Substitutions in a minibinder against bifunctional protein FolD

The target is bifunctional protein FolD.

Target sequence: MTLLDARQLVTKKIAELKYRVNKLSKKPSLVIIRVGEDFASGKYVSNKIKKCEEVGIDSKIIHLDENVSQDEVEKIIIDLNKDKGVTGVLLQLPIPKHLDEDYLTNLIKDEKDVDGFTVGNMGKLALNLDGNVACTPRGIMTLLKEFEIDIEGKDILIINRSSIVGKPLAQLFLRENATVTIAHSKTKNLKDKIASADIVVTAVGKANFLRTEDFSNNTTIIDVSINFNEEGKMCGDVCKEDYHAIVNEKQCNLTPVPNGVGQMTVIELIEQTIEIAEKEESK

Starting binder sequence: MDYFKLFEQDEDFKEFLENFYQDQNFLRYYRKFKDKLEKELDKFYAKTGSLKKLVLFGRFFMSQIFRGSILGTDPLDVKDITRRALK

Computed backbone of the complex, before any changes:
């Protein structure tokens, strides 16, 4: 029973992904479309490129003027969809308001949609078909597997029903033969459901939402949320002061905040890009 | 004021940004509220005169945007967020 600290896992995954890229006959190629000069997007596109280079993925930015027409962005996406040298395409958000975000995101071919945002990929997940999945639910599954936490036959409670976290995660757990309950703000007897679960995923966005007394012994707790508590410290939904009692007295596994689920986002994007390339070479 | 340069100097805020700006759903919600956030930061700094409190307020506001991004359906009430942050 331990804190499920992701930092060593990410280091291990980087080494694994380097090895997998080296076995490919062609380097995977990720194209990032950036529109405009938003400071946040520019900085974090550069960070994605650095991580891609670390594992051996070929990456490039198509940087478009903020006034680019929707027709021009469409043509670029369509050309990238047809380009067999391109493994994945990512439309870097945010984009200017004159561009139709939902339309352009869904124009990316499902097989190249490394964000897992297309309706087609969401539908494939729901039907248990092979497709791409959003990085946060992927990262949770990777954490559980790398820490050797059994999923099959377990009672899993997901306190979140969003299309971004709860729904795709529930589908991934069902693929692993878990019994899944999705809870939300209207759920009755939530505390009883928490106490009965083998694995609890919390993504409510409320500091101190869960305390030591809420959990049974030997529970695995996945904290997806980022909050700042009354002391101004970064935390999840689980009370940070309770970590010792939860882990050592109740013998729980717990992802910390920081250094838990949030560490997985970029590495899961990179792994999904590599998986697409691996599938292409096996055809 | 260039609030992002100020926020990058704060260790906890820097760590938040490094983990979550790669999350495109967060960036979608951030974009919706960026102008409002900047206006509220201006007001907050004008009222308090404190860069330290301004960073704390910014962290709280950004965590509420993140909350909206993971819930997917909750509208953000900027006035309520500001009111809670001033307590």
């Amino acid at each position: 029973m331990t804190l499920l600290d992701a930092r060593q896992l990410v280091t291990k995954k980087i080494a694994e992904l380097k090895y997998r890229v080296n076995k490919l006959s062609k380097k995977p190629s990720l194209v990032i479309i950036r529109v405009g000069e938003d400071f946040a997007s520019g900085k974090y596109v550069s960070n994605k490129i650095k991580k891609c280079e670390e594992v051996g993925i070929d990456s490039k930015i198509i940087h478009l003027d903020e006034n680019v027409s929707q027709d021009e962005v469409e043509k670029i996406i369509i050309d990238l969809n047809k380009d067999k040298g391109v493994t994945g395409v990512l439309l870097q958000l945010p984009i200017p308001k004159h561009l139709d975000e939902d339309y352009l995101t869904n124009l990316i071919k499902d097989e190249k949609d490394v964000d897992g945002f297309t309706v087609g990929n969401m539908g494939k997940l729901a039907l248990n078909l092979d497709g791409n999945v959003a990085c946060t639910p992927r990262g949770i599954m990777t954490l559980l597997k790398e820490f050797e936490i059994d999923i099959e036959g377990k009672d899993i409670l997901i306190i979140n029903r969003s299309s971004i976290v709860g729904k795709p995660l529930a589908q991934l757990f069902l693929r692993e033969n878990a019994t899944v309950t999705i809870a939300h703000s209207k759920t009755k007897n939530l505390k009883d459901k928490i106490a009965s679960a083998d694995i609890v995923v919390t993504a409510v966005g409320k500091a101190n939402f869960l305390r030591t007394e809420d959990f049974s012994n030997n529970t695995t707790i996945i904290d997806v949320s980022i909050n700042f508590n009354e002391e101004g410290k970064m935390c999840g939904d689980v009370c940070k002061e309770d970590y010792h009692a939860i882990v050592n007295e109740k013998q729980c596994n717990l992802t910390p905040v920081p250094n838990g689920v949030g560490q997985m986002t970029v590495i899961e994007l990179i792994e999904q890009t590599i998986e697409i390339a691996e599938k292409e070479e096996s055809k | 004021m260039d609030y992002f340069k100020l926020f990058e100097q704060d260790e906890d805020f820097k760590e938040f940004l490094e983990n979550f700006y790669q999350d495109q759903n967060f960036l979608r919600y951030y974009r919706k509220f960026k102008d409002k956030l900047e206006k509220e930061l201006d007001k907050f700094y004008a009222k308090t005169g404190s860069l330290k409190k301004l960073v704390l307020f910014g962290r709280f506001f950004m965590s509420q945007i993140f909350r909206g991004s993971i819930l997917g359906t909750d509208p953000l009430d900027v006035k309520d967020i500001t009111r809670r942050a001033l307590k």

All structures and binding outcomes reported here are computed predictions, not measurements.

The first variant changes Q to R at binder position 24, in helix 3, where glutamine hydrogen-bonds to target Q92, D115 and the backbone of L91 and L93. Binding is expected to increase relative to the starting design, and this variant becomes the baseline. The arginine lies against target L93 and E101 and forms a salt bridge with D102. Its charge may suit this acidic patch, although the whole binder also shifts.

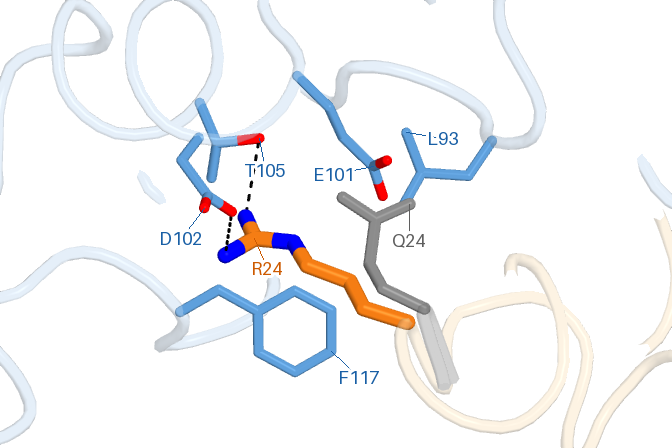
Q to R at position 24 near target L93, E101 and D102, with the old binder overlaid on the new pose (old side chain gray, new orange, target residues blue). Throughout, dashed lines are the polar contacts of just the one model drawn; some don't hold up in repeat predictions, and the text doesn't count them.

The next variant combines E to W at position 8, N to Y at 19 and Q to F at 22. The original residues hydrogen-bond to target K43, to G262 and T265, and to D115, respectively. With these substitutions, the binder likely ranks far below the baseline. No reliable binding arrangement emerges. Bulky aromatics may fit these polar sites poorly, but their effects cannot be separated.

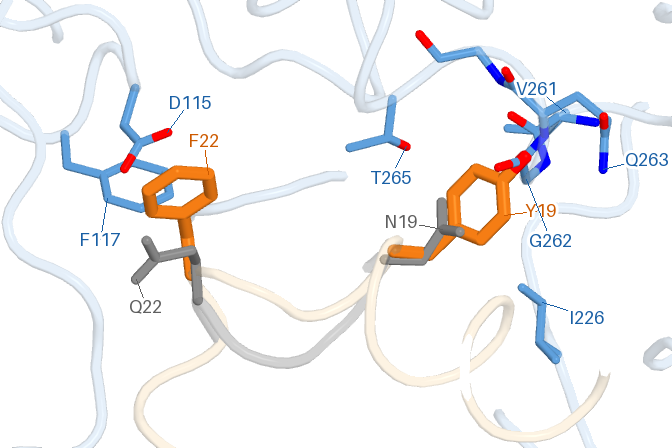
N to Y at position 19 and Q to F at 22, overlaid on the earlier pose near target D115, G262 and T265.

F to Y at position 4 is paired with R to Y at 24. The phenylalanine touches target F39 and A40, and the arginine pairs with target D102. The result is likely a poorer binder than the baseline. Binder Y4 retains only target F39, while binder Y24 trades the salt bridge for a hydrogen bond to target T105. Either loss could contribute.

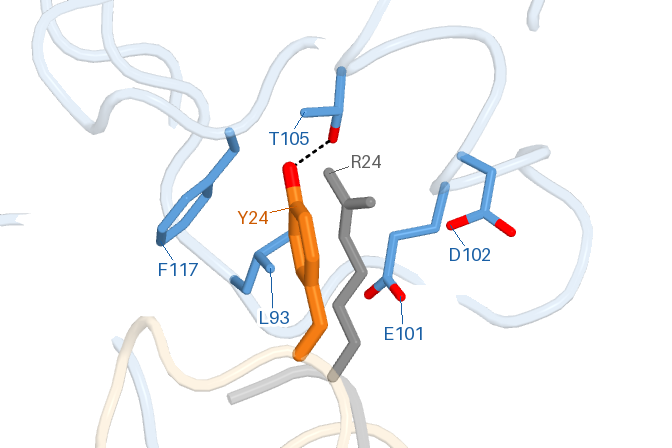
R to Y at position 24, with target L93, D102, T105 and F117.

L to V at position 56 shortens a helix 4 side chain that rests on target G232. Binding is expected to decrease relative to the baseline. Valine touches target E231 as well as G232, and binder R24 loses target L93. The local contacts do not explain the decline.

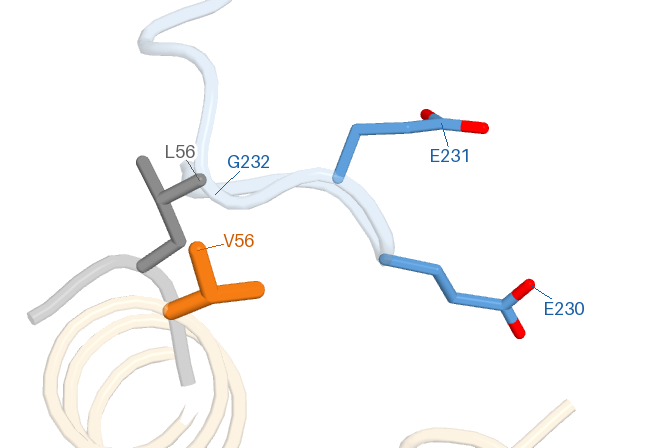
L to V at position 56, with target E230, E231 and G232.

Another variant changes Y to T at position 21, R to Q at 31 and S to L at 63. The tyrosine hydrogen-bonds to target D38 and contacts A40, Y44, L93 and P94; the arginine and serine bond to the target backbone at I95 and F228, respectively. This binder likely ranks far below the baseline. In a shifted pose, threonine reaches only target Y44, glutamine keeps the I95 bond, and leucine touches F228 without bonding to it. Losing the broadly packed ring is one plausible cause.

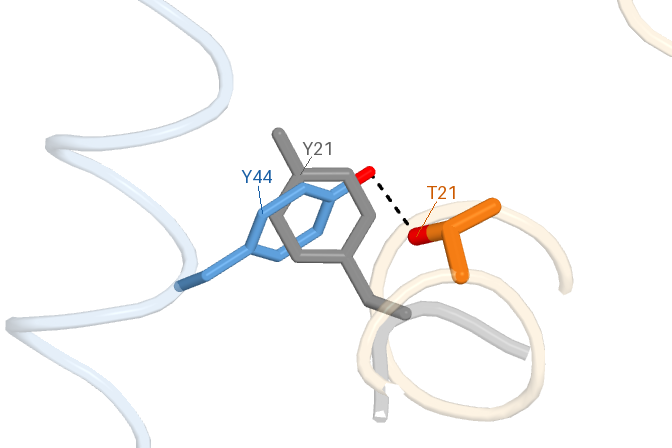
Y to T at position 21 beside target Y44, with the old binder overlaid on the new pose.

F to H at position 66 alters a helix 4 residue lying against target G205. The prediction is a better binder than the baseline, and the substitution is kept. Histidine only grazes G205, while binder Y21 gains contact with target Q92. A smaller, more polar ring may suit this loop, although the contacts offer no clear explanation.

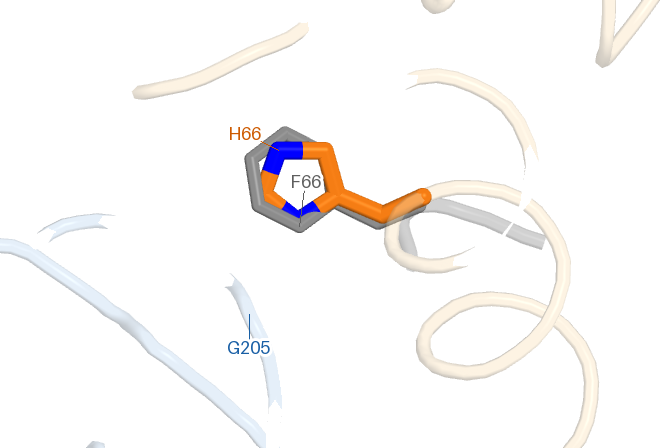
F to H at position 66, beside target G205.

F to Y at position 7 accompanies L to G at 71. The phenylalanine contacts target F39, and the leucine brushes target S185. Binding is expected to fall sharply relative to the baseline. The binder cannot be placed with confidence. Glycine may destabilize helix 4, but the added hydroxyl at position 7 could also matter.

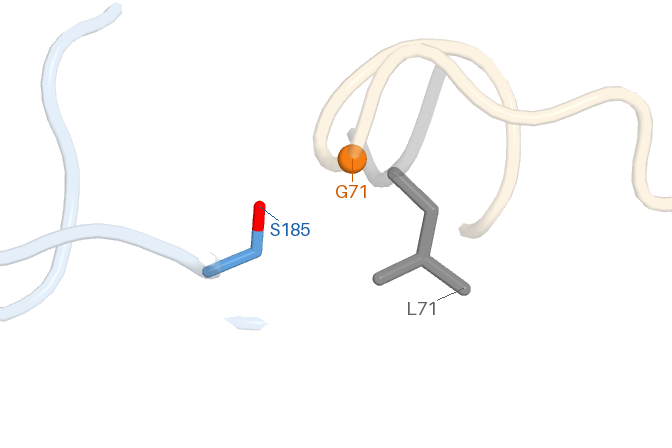
L to G at position 71, overlaid on the earlier pose near target S185.

The next pair is F to T at position 20 and R to K at 59. The phenylalanine touches target I226; the arginine lies along target F228 and hydrogen-bonds to the G232 backbone. With both substitutions, the binder likely ranks above the baseline, which it replaces. Threonine makes no persistent target contact, and lysine preserves the arginine's interactions. The benefit may come from an accompanying repositioning, which joins binder E8 to target K43 and binder D12 to the target M234 backbone.

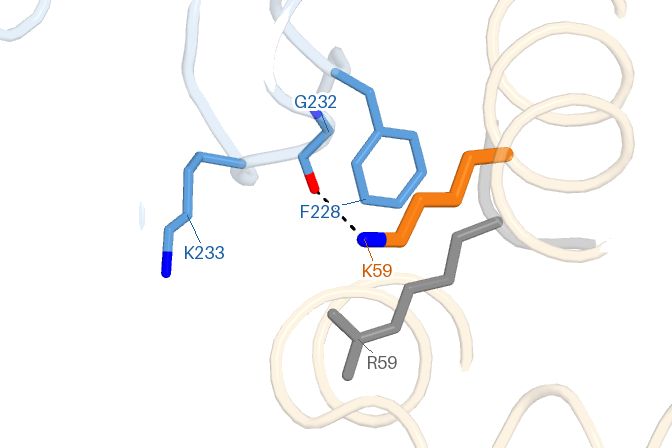
R to K at position 59, with target F228, G232 and K233.

R to Q at position 24 restores the starting residue. In the current pose, arginine forms a salt bridge with target D115 and hydrogen-bonds to T105 and the L91 backbone. The variant is likely a better binder than the baseline and is carried forward. Glutamine bonds to target Q92, D115 and the backbone of L91 and L93. Its amide both donates and accepts hydrogen bonds, which may suit this pocket, but the earlier advantage of arginine suggests that the preference depends on the rest of the binder.

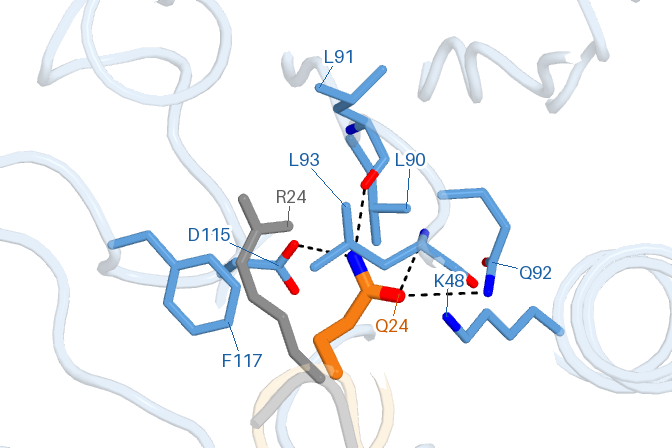
R to Q at position 24, with target L91, Q92, L93 and D115.

I to L at position 70 reshapes a side chain nestled against target V165, A203 and S225. Binding is expected to stay level with the baseline, so isoleucine remains. Leucine loses V165, but its backbone keeps the hydrogen bonds to target N160 and S162, which may explain the tolerance.

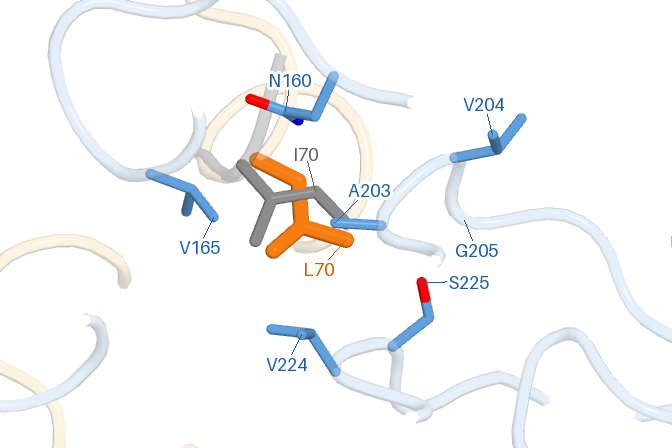
I to L at position 70, with target N160, V165, A203 and S225.

E to I at position 8 replaces a helix 1 residue that touches target F39 and forms a salt bridge with K43. The binder likely ranks alongside the baseline, which is retained. Isoleucine has no stable target contact, suggesting that this salt bridge contributes little.

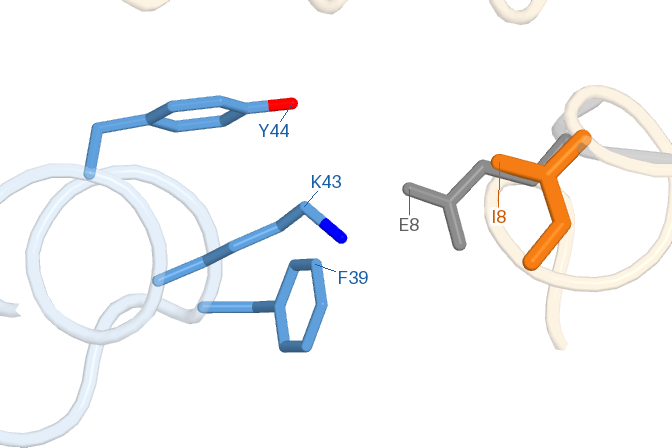
E to I at position 8, with target F39, K43 and Y44.

Q to R at position 24 is combined with H to S at 66 and R to H at 84. The glutamine holds its hydrogen-bond network, the histidine now packs against target I226 and bonds to its backbone, and the helix 5 arginine pairs with target E230. The prediction is a much poorer binder than the baseline. Binder R24 pairs with target D115 but lacks the other glutamine bonds, serine keeps only the backbone bond, and binder H84 touches target E230 without a salt bridge. These losses may add up.

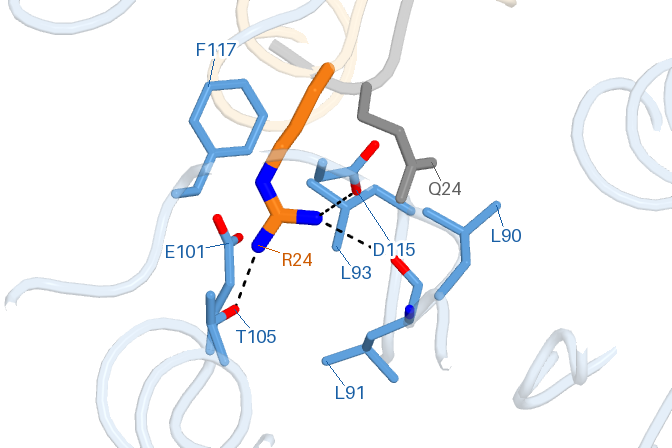
Q to R at position 24, with target L93, T105, D115 and F117.

A further variant changes N to L at position 19, Y to F at 21 and S to A at 63. The asparagine contacts target I226 and M234, the tyrosine contacts A40 and Y44, and the serine skims I226 through F228. Binding is expected to increase relative to the baseline, and all three substitutions are kept. Leucine meets target I226 and Q263, phenylalanine adds target F39, and alanine rests on target N227. Better nonpolar packing is a plausible reason, although no single substitution can be credited.

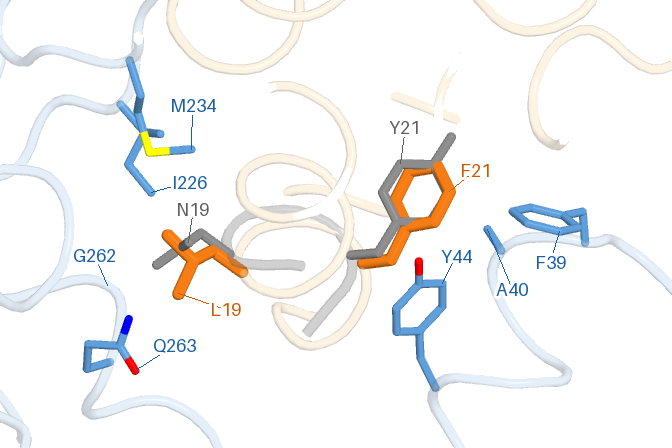
N to L at position 19 and Y to F at 21, with target F39, Y44, I226 and Q263.

L to Q at position 71 replaces a residue in light contact with target N160, S162, A203 and V204. The binder likely ranks alongside the baseline, and leucine stays. Glutamine hydrogen-bonds to the target backbone at A203 and V204, perhaps only repaying the cost of removing water from these groups.

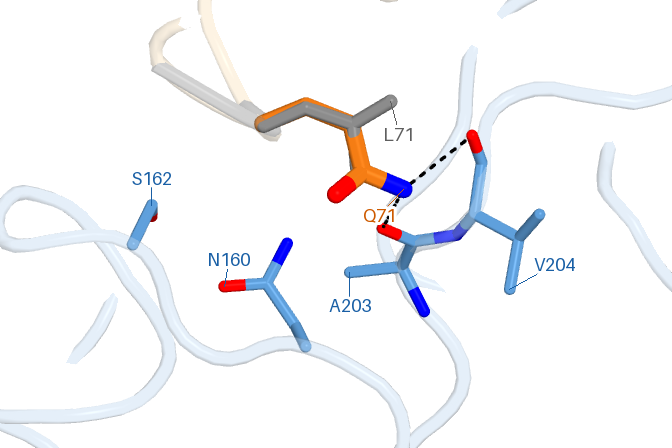
L to Q at position 71, with target N160, S162, A203 and V204.

The best design overall carries L19, T20, F21, K59, A63 and H66, and is predicted to bind far better than the starting design.

Final binder sequence: MDYFKLFEQDEDFKEFLELTFQDQNFLRYYRKFKDKLEKELDKFYAKTGSLKKLVLFGKFFMAQIHRGSILGTDPLDVKDITRRALK

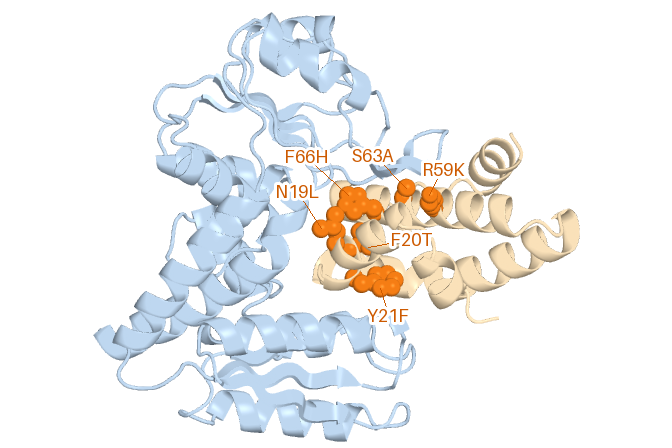
The final complex, with the target pale blue, the binder pale orange and side chains that differ from the start as orange spheres.

Against FolD, the predictions favor an interface carried mainly by binder helices 2 to 4. In helix 2, they favor leucine at position 19 against target I226 and an aromatic ring at 21 against target F39, A40 and Y44, both judged in combination with other changes. In helix 3, the final pose favors glutamine at 24, bonded to target Q92, D115 and nearby backbone. In helix 4, the favored design has a long basic side chain at 59 along target F228, a small one at 63, histidine at 66 beside target I226, and isoleucine or leucine at 70 near target A203 and S225.

The predictions argue against valine at binder position 56. On the weaker evidence of combined substitutions, they also disfavor placing aromatics together at 8, 19 and 22, removing the ring at 21, and putting glycine at 71. A salt bridge at position 8 or extra hydrogen bonds at 71 make little predicted difference.